The target was the UPF0102 protein SAMN05421666_0600 from Rhodobacterales.

Target sequence: MTQMLDFRNVPHASAATPAPARRDRGKRAYNSGLAAEERAVALYTAAGLRLLETRWRGKSGEIDLILADGEEVVFAEVKQARDHDAAIASLRPAQMRRIHVAGAEYLAHCPKGQLTDVRFDLAVVDGAGRCDILEGFFSHF

Starting binder sequence: VDPTLLELARARNDEEERIALRRIWARMIALQRADETDDDPERREERRELRNRLWDRFIEASHRRWERRAARQ

A model of the two together, with the target as the first chain:
Amino acid sequence: MTQMLDFRNVPHASAATPAPARRDRGKRAYNSGLAAEERAVALYTAAGLRLLETRWRGKSGEIDLILADGEEVVFAEVKQARDHDAAIASLRPAQMRRIHVAGAEYLAHCPKGQLTDVRFDLAVVDGAGRCDILEGFFSHF
Amino acid sequence: VDPTLLELARARNDEEERIALRRIWARMIALQRADETDDDPERREERRELRNRLWDRFIEASHRRWERRAARQ
Repeated sequence: MTQMLDFRNVPHASAATPAPARRDRGKRAYNSGLAAEERAVALYTAAGLRLLETRWRGKSGEIDLILADGEEVVFAEVKQARDHDAAIASLRPAQMRRIHVAGAEYLAHCPKGQLTDVRFDLAVVDGAGRCDILEGFFSHF
Repeated sequence: VDPTLLELARARNDEEERIALRRIWARMIALQRADETDDDPERREERRELRNRLWDRFIEASHRRWERRAARQ
């Protein structure tokens, strides 16, 4: 599934089954970027996290999902691919870096600022709609 | 050698490593912000080179930390 950081070896939560599909566009919407983000949000909220922002734009980049896990702020990038190894292999170093800079911009608006604990996750959605969260895959500090 | 990289290299446990990573992150952000107000080409290139070195160590250490956590389950 995932490279050296094989998906099989990380904590994850299984995606919840969505409500009966909207019949038109079901499969394509299911695999679109919006559908992949919706799957990730469903998994996070089922695990008890609270959604704060979607597609938040900072000066340095965009963050797909921002969530709260208690006092911790979670920044998540959502990748979709035919399998989890392909999703990880498609990660671009510059994007990982931009997400970290954008996260710092977001924290400036948080009550605790730089004292906020943060986690940068990779959420992987495959072609079957399975969503798995690689918690702290980018960093956790 | 930038002091934050020395701090990371000297970290003896998970907590010291976490603190060093947070400081490297803050250092990279400060260097990027300096690009917004100081456009001297030589200083800009120096900041870019340092940011690249900081980033490489930061992400490598972060991935090692993630791997260690994954191995403990």

All structures, and all gains, losses and neutral effects, were computed rather than measured.

The first variant combined Asn52Glu and Phe58Gln in binder helix 3. Asn52 had hydrogen-bonded to target Arg97, and Phe58 had rested against target His100, Ser139 and Phe141. The pair was predicted to decrease affinity greatly. No reliable binding arrangement emerged, perhaps because aromatic packing was lost, although neither substitution was tested alone. The starting design remained the reference.

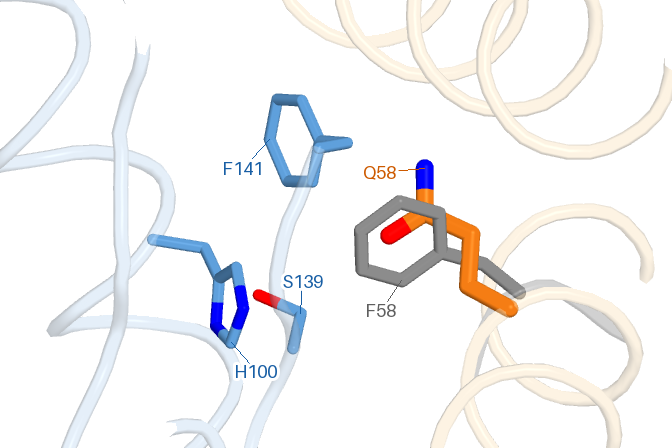
Phe58Gln overlaid on the earlier pose beside target His100, Ser139 and Phe141, with the old side chain gray, the new orange and target residues blue. These views use one predicted model apiece and draw its polar contacts as dashes; the text follows the consensus of the predictions, so the two can differ.

Glu67Ile replaced a helix 3 residue with no persistent target contact. It made predicted binding essentially no different. Isoleucine likewise found no lasting partner.

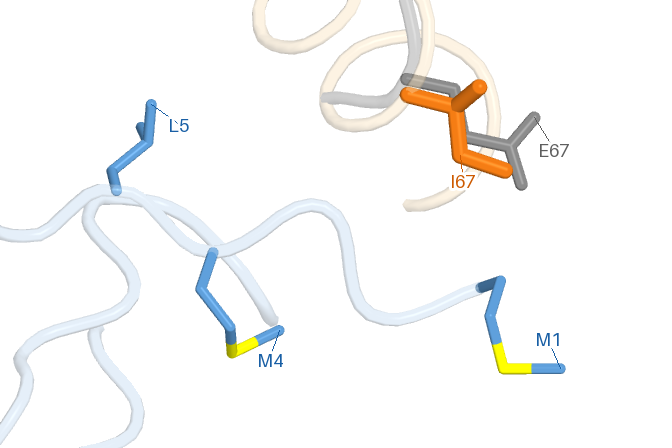
Glu67Ile with target Met1, Met4 and Leu5.

Arg22Lys altered helix 2, where arginine had formed a salt bridge with target Asp117, packed against Phe141 and hydrogen-bonded to the backbones of Gln114, Thr116 and Phe141. The prediction was far better, and this variant became the reference. Lysine kept the salt bridge and packing while the binder shifted, bringing its Trp25 and Ile29 to target Gln114 and its His63 to target Met96. The smaller cation may have allowed a closer fit.

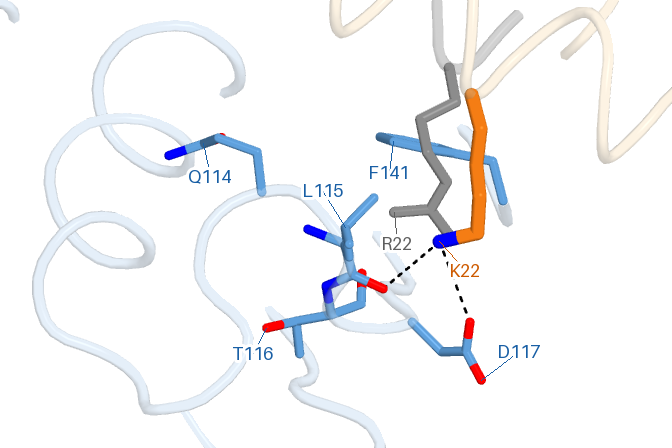
Arg22Lys with target Gln114, Thr116, Asp117 and Phe141.

Ala26Asn and Asn52Asp came together; Ala26 had lacked a steady contact, while Asn52 had hydrogen-bonded to target Arg97. The pair increased predicted affinity and was carried forward. Asn26 grazed target Gln114, Asp52 formed a salt bridge with target Arg97, and binder Lys22 and Arg69 gained hydrogen bonds, though Trp25 lost one. This comparison alone could not apportion the gain.

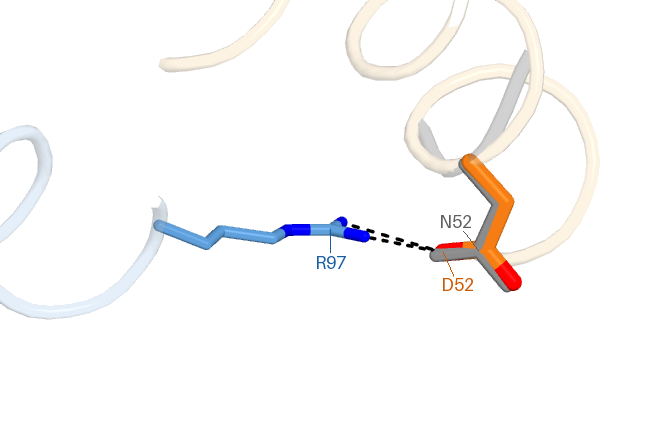
Asn52Asp with target Arg97.

His63Ile replaced a helix 3 ring lying against target Met96 and Phe137. It made modelled binding weaker. Isoleucine reached only Phe137, suggesting that the ring spanned this patch better.

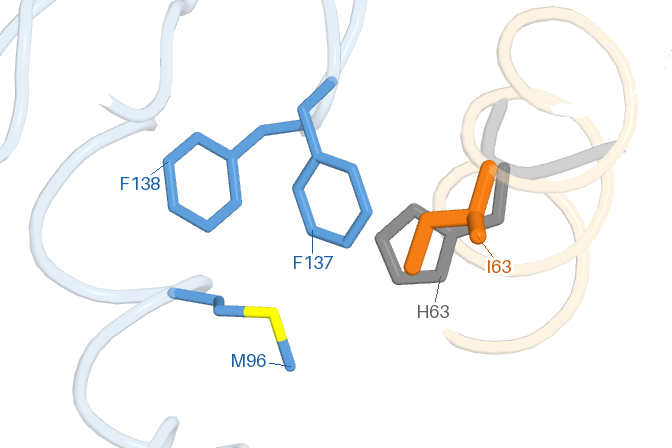
His63Ile with target Met96, Phe137 and Phe138.

Asn13Thr changed a binder loop residue without a stable partner. The computed result was about the same. Threonine also stayed clear of the target.

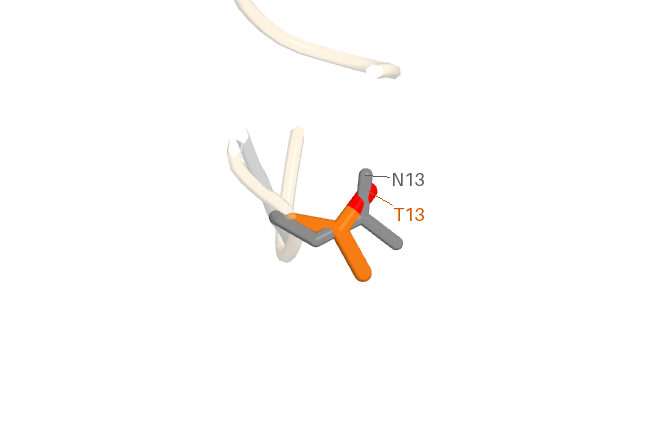
Asn13Thr, with no target residue near enough to draw.

Arg65Gln replaced a helix 3 residue hydrogen-bonded to the backbone of target His140. Predicted affinity was essentially unaltered. Glutamine preserved that bond, so the positive charge appeared dispensable.

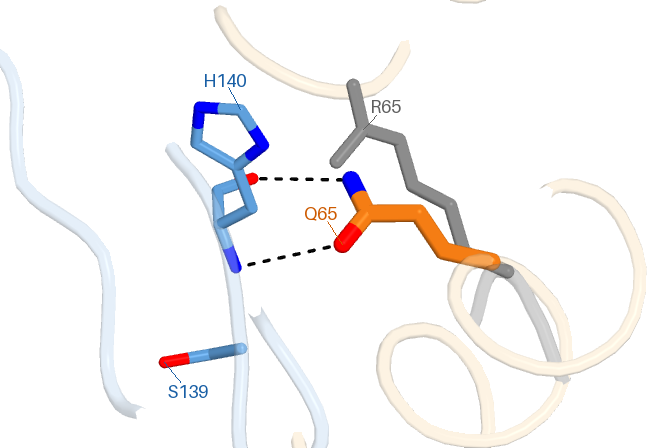
Arg65Gln with target Ser139 and His140.

Lys22Trp and Ile29Thr were paired in helix 2. Lys22 had engaged target Thr116, Asp117 and Phe141, and Ile29 had covered target Ala104 and Gln114. Together they made predicted binding much weaker. Trp22 met target Gln114, Leu115 and Phe141, Thr29 kept only Ala104, and binder positions 18 and 22 both lost their salt bridges to Asp117. Added bulk at 22, reduced nonpolar surface at 29, or both could have been responsible.

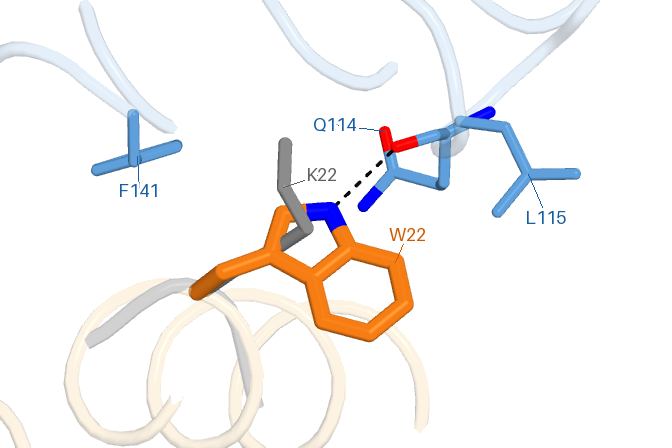
Lys22Trp with target Gln114, Leu115 and Phe141, the old binder overlaid on the new pose.

Asp52Asn reverted the residue paired with target Arg97. The prediction showed little difference. A hydrogen bond replaced the salt bridge, implying that Ala26Asn had supplied most of the earlier gain. The reference kept Asp52.

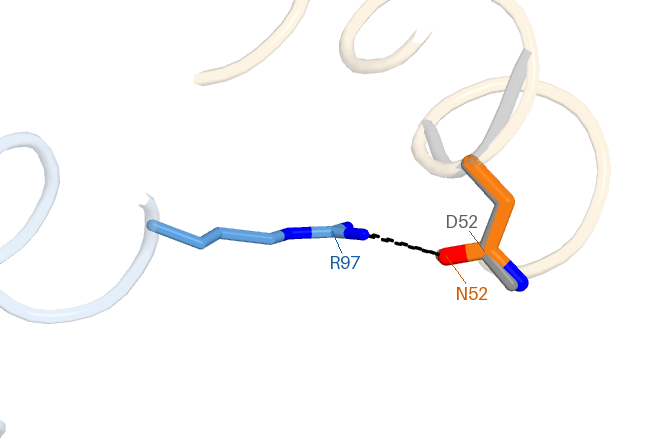
Asp52Asn with target Arg97, the old binder overlaid on the new pose.

Asn26Tyr enlarged a helix 2 residue that had only brushed target Gln114. The substitution sharply decreased predicted affinity. Tyrosine packed against Gln114 and hydrogen-bonded to the target backbone there and at Leu115, but the binder shifted, and its Ile29 and Arg69 each lost a contact. The ring probably gained local interactions at the expense of the overall fit.

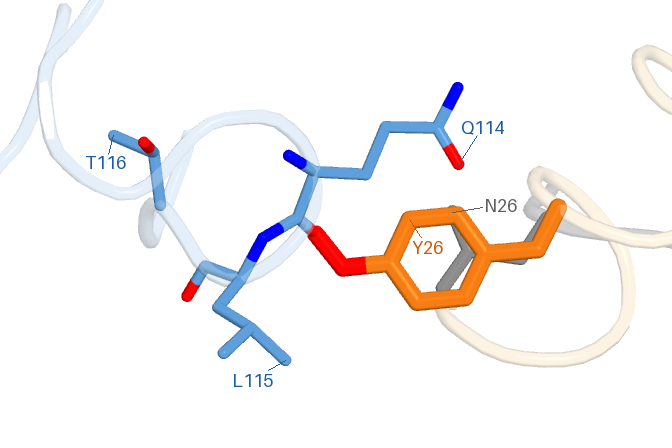
Asn26Tyr with target Gln114, Leu115 and Thr116.

Lys22His replaced the lysine contacting target Thr116, Asp117 and Phe141. It left modelled binding about as strong. Histidine packed against target Leu115 and Phe141 and bonded to the Gln114 backbone, apparently compensating for the missing salt bridge.

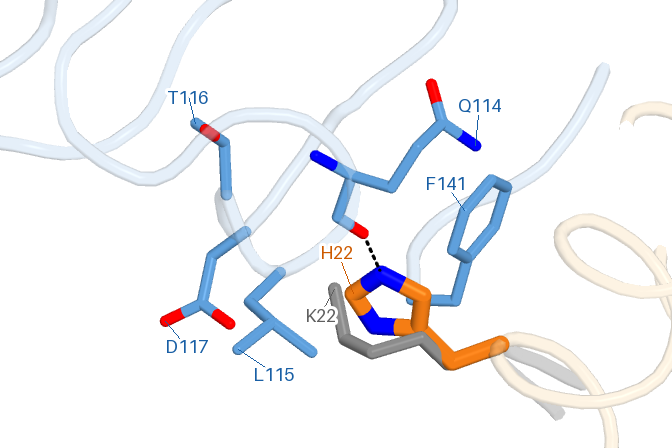
Lys22His with target Gln114, Leu115, Asp117 and Phe141.

Arg51Glu and Asp52Trp changed two helix 3 neighbors of target Arg97, the first a nearby like charge and the second its salt-bridge partner. The prediction was worse. Glu51 took over the salt bridge and Trp52 leaned on Arg97, but binder Ile29 and Arg69 lost contacts with target Gln114 and His140, respectively. Those distant losses may have outweighed any local benefit.

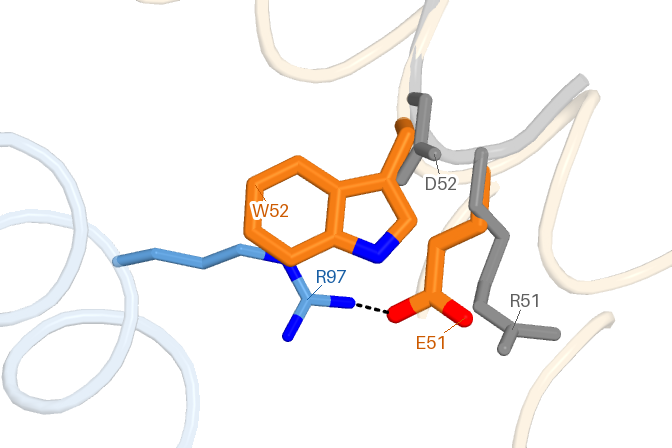
Arg51Glu and Asp52Trp with target Arg97.

Lys22Arg accompanied His63Gly. The lysine had touched target Thr116, Asp117 and Phe141, and the histidine Met96 and Phe137. The pair decreased computed affinity. Arg22 added a bond to the backbone of target Gln114, while Gly63 made no lasting contact. Both plausibly contributed, given the earlier results at these positions and glycine's tendency to destabilize helices.

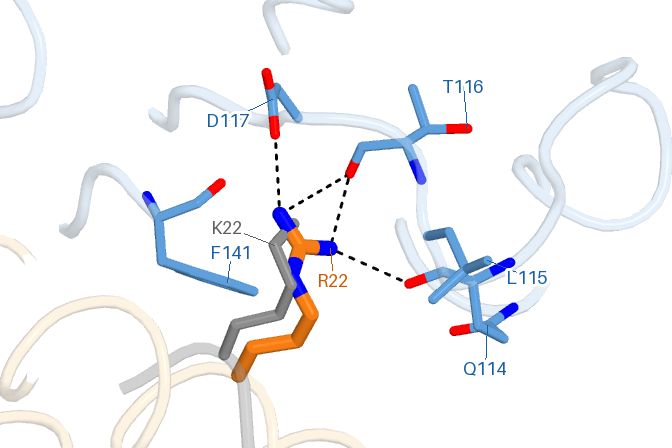
Lys22Arg with target Gln114, Thr116, Asp117 and Phe141.

Ser62His and Arg65His altered helix 3, where serine had sat against target Ser139 and arginine had bonded to the His140 backbone. They made predicted binding far weaker. His62 reached target Phe137 and Phe138, His65 had no steady partner, and binder Arg18 lost its contacts. Crowding at 62 or the missing bond at 65 might have explained the decline.

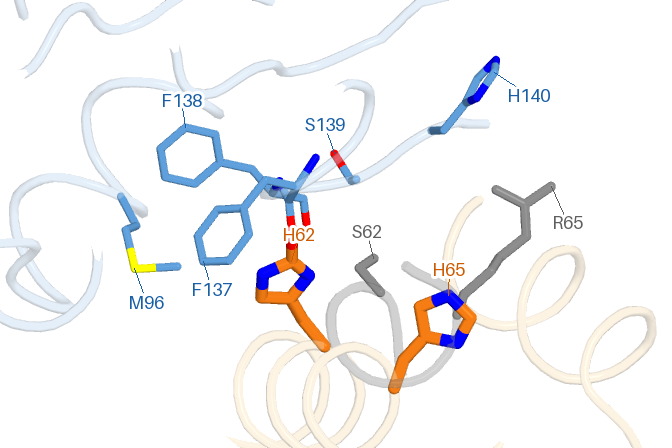
Ser62His and Arg65His with target Phe137, Phe138, Ser139 and His140.

Lys22Arg and Asp52Asn restored two starting residues, replacing the lysine beside target Thr116, Asp117 and Phe141 and the aspartate paired with Arg97. The computed result was worse. Asn52 hydrogen-bonded to Arg97, and Arg22 bonded to the backbone of target Gln114, which binder Ile29 no longer touched. Because Asp52Asn alone had been neutral, arginine was the likely cause.

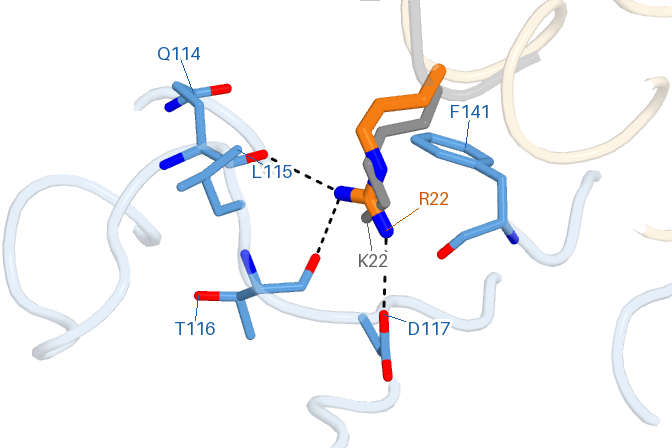
Lys22Arg with target Gln114, Leu115, Thr116, Asp117 and Phe141.

Arg18Glu reversed the charge of a helix 2 residue that had paired with target Asp117 and lain against Phe141. Predicted affinity fell steeply. Glutamate only skimmed target His140 and Phe141, and probably turned attraction to Asp117 into repulsion.

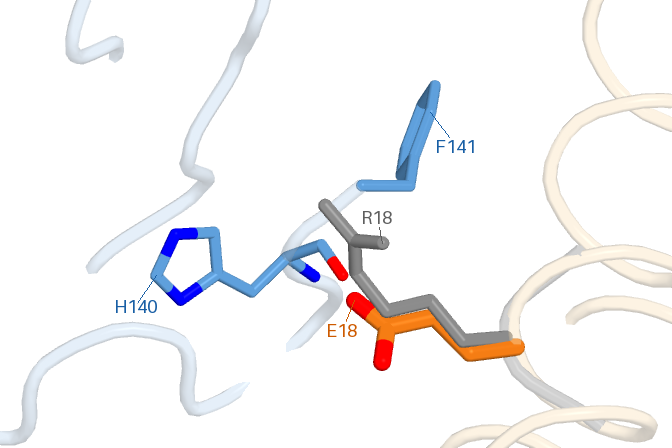
Arg18Glu with target His140 and Phe141, the old binder overlaid on the new pose.

Arg33Leu and Trp55Glu changed helices 2 and 3. Arg33 had scarcely reached target Gln114, whereas Trp55 had covered target Met96, Arg97 and His100. The pair made expected binding much weaker. The complex could not be placed with confidence. Exchanging a broad aromatic surface for a charge seemed the likelier cause, but was not tested separately.

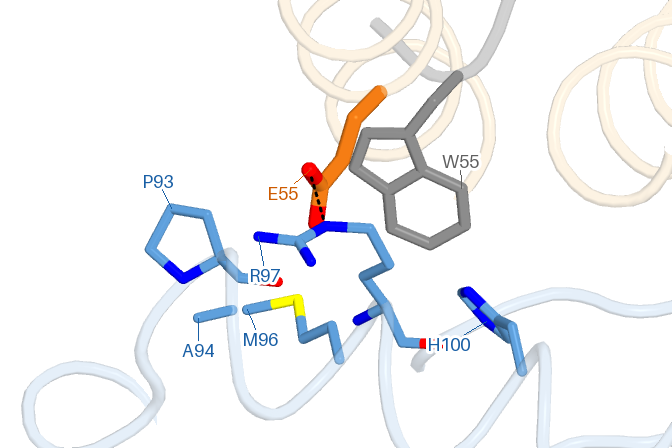
Trp55Glu with target Met96, Arg97 and His100.

Ile59Phe replaced a helix 3 residue that had touched only target Met96. The prediction was better, and the variant became the reference. Phenylalanine spread across target Met96, Arg97 and His100, while binder Leu21 gained contact with target Phe141. Broader packing probably outweighed the loss of the salt bridge from binder Lys22.

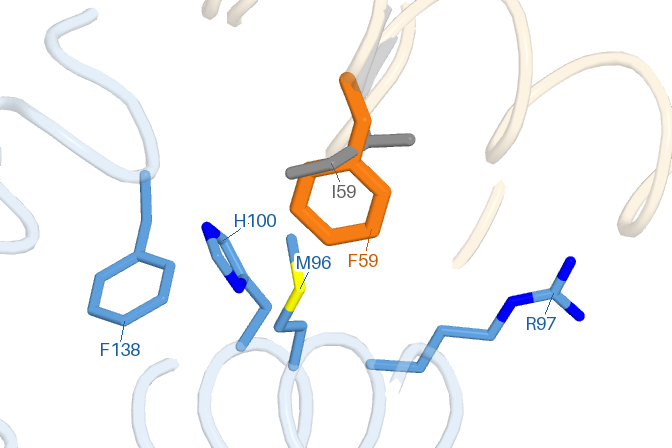
Ile59Phe with target Met96, Arg97, His100 and Phe138.

Leu21Glu was combined with Phe59Trp. The leucine had rested on target Phe141, and the phenylalanine on Met96, Arg97 and His100. The substitutions greatly decreased predicted affinity. Glu21 made no stable contact, Trp59 lay against target Met96 and Phe138, and binder Arg18 lost its salt bridge. Either a charge at a nonpolar contact or an oversized ring could have been responsible.

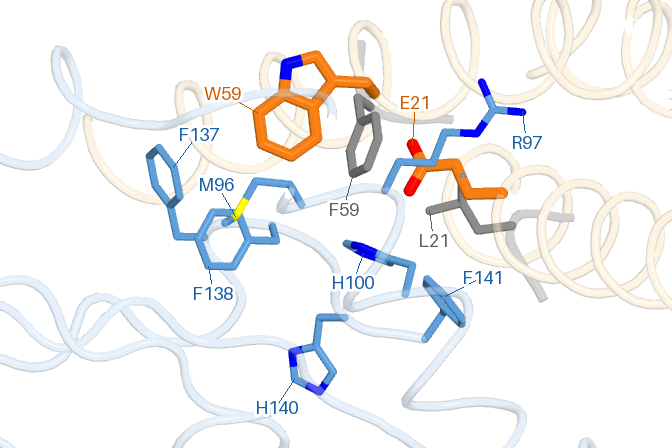
Leu21Glu and Phe59Trp with target Met96, Arg97, His100, Phe138 and Phe141.

The best design carried Arg22Lys, Ala26Asn, Asn52Asp and Ile59Phe, and was predicted to bind far better than the starting design, with a confidently modelled interface.

Final binder sequence: VDPTLLELARARNDEEERIALKRIWNRMIALQRADETDDDPERREERRELRDRLWDRFFEASHRRWERRAARQ

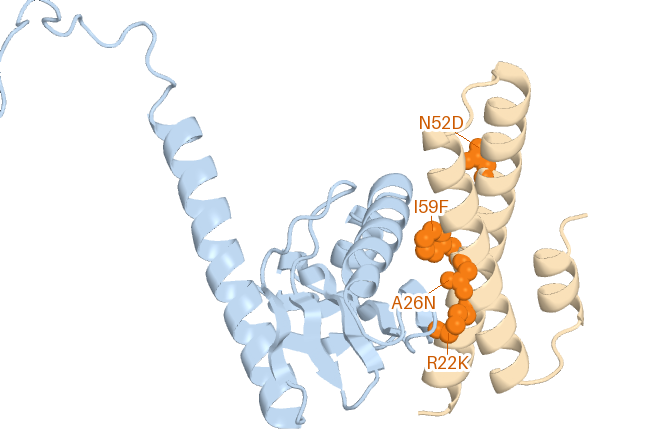
The final complex, with the target pale blue, the binder pale orange and side chains differing from the start as orange spheres.

Overall, the predictions favored a nonpolar, largely aromatic face on binder helices 2 and 3. Binder Trp55 and Phe59 covered the target helix around Arg97 and His100, binder Leu21, Trp25 and Phe58 gathered around target Phe141, and binder Ile29 met target Val101 and Ala104. Binder His63 and Trp66 extended the interface to target Phe137. Trp25 and Trp66 were never varied, and positions 21, 29, 55 and 58 changed only in paired substitutions, so their individual importance remained an inference.

Around that face, the predictions favored arginine at 18 opposite target Asp117, lysine or histidine over arginine at 22, and asparagine at 26 beside target Gln114. Hydrogen bonding without a charge sufficed at 52 and 65. They disfavored an acid at 18, tyrosine at 26 and isoleucine at 63, and, on the less direct evidence of paired substitutions, polar replacements within the nonpolar face, tryptophan at 22 or 59, and added bulk at 62.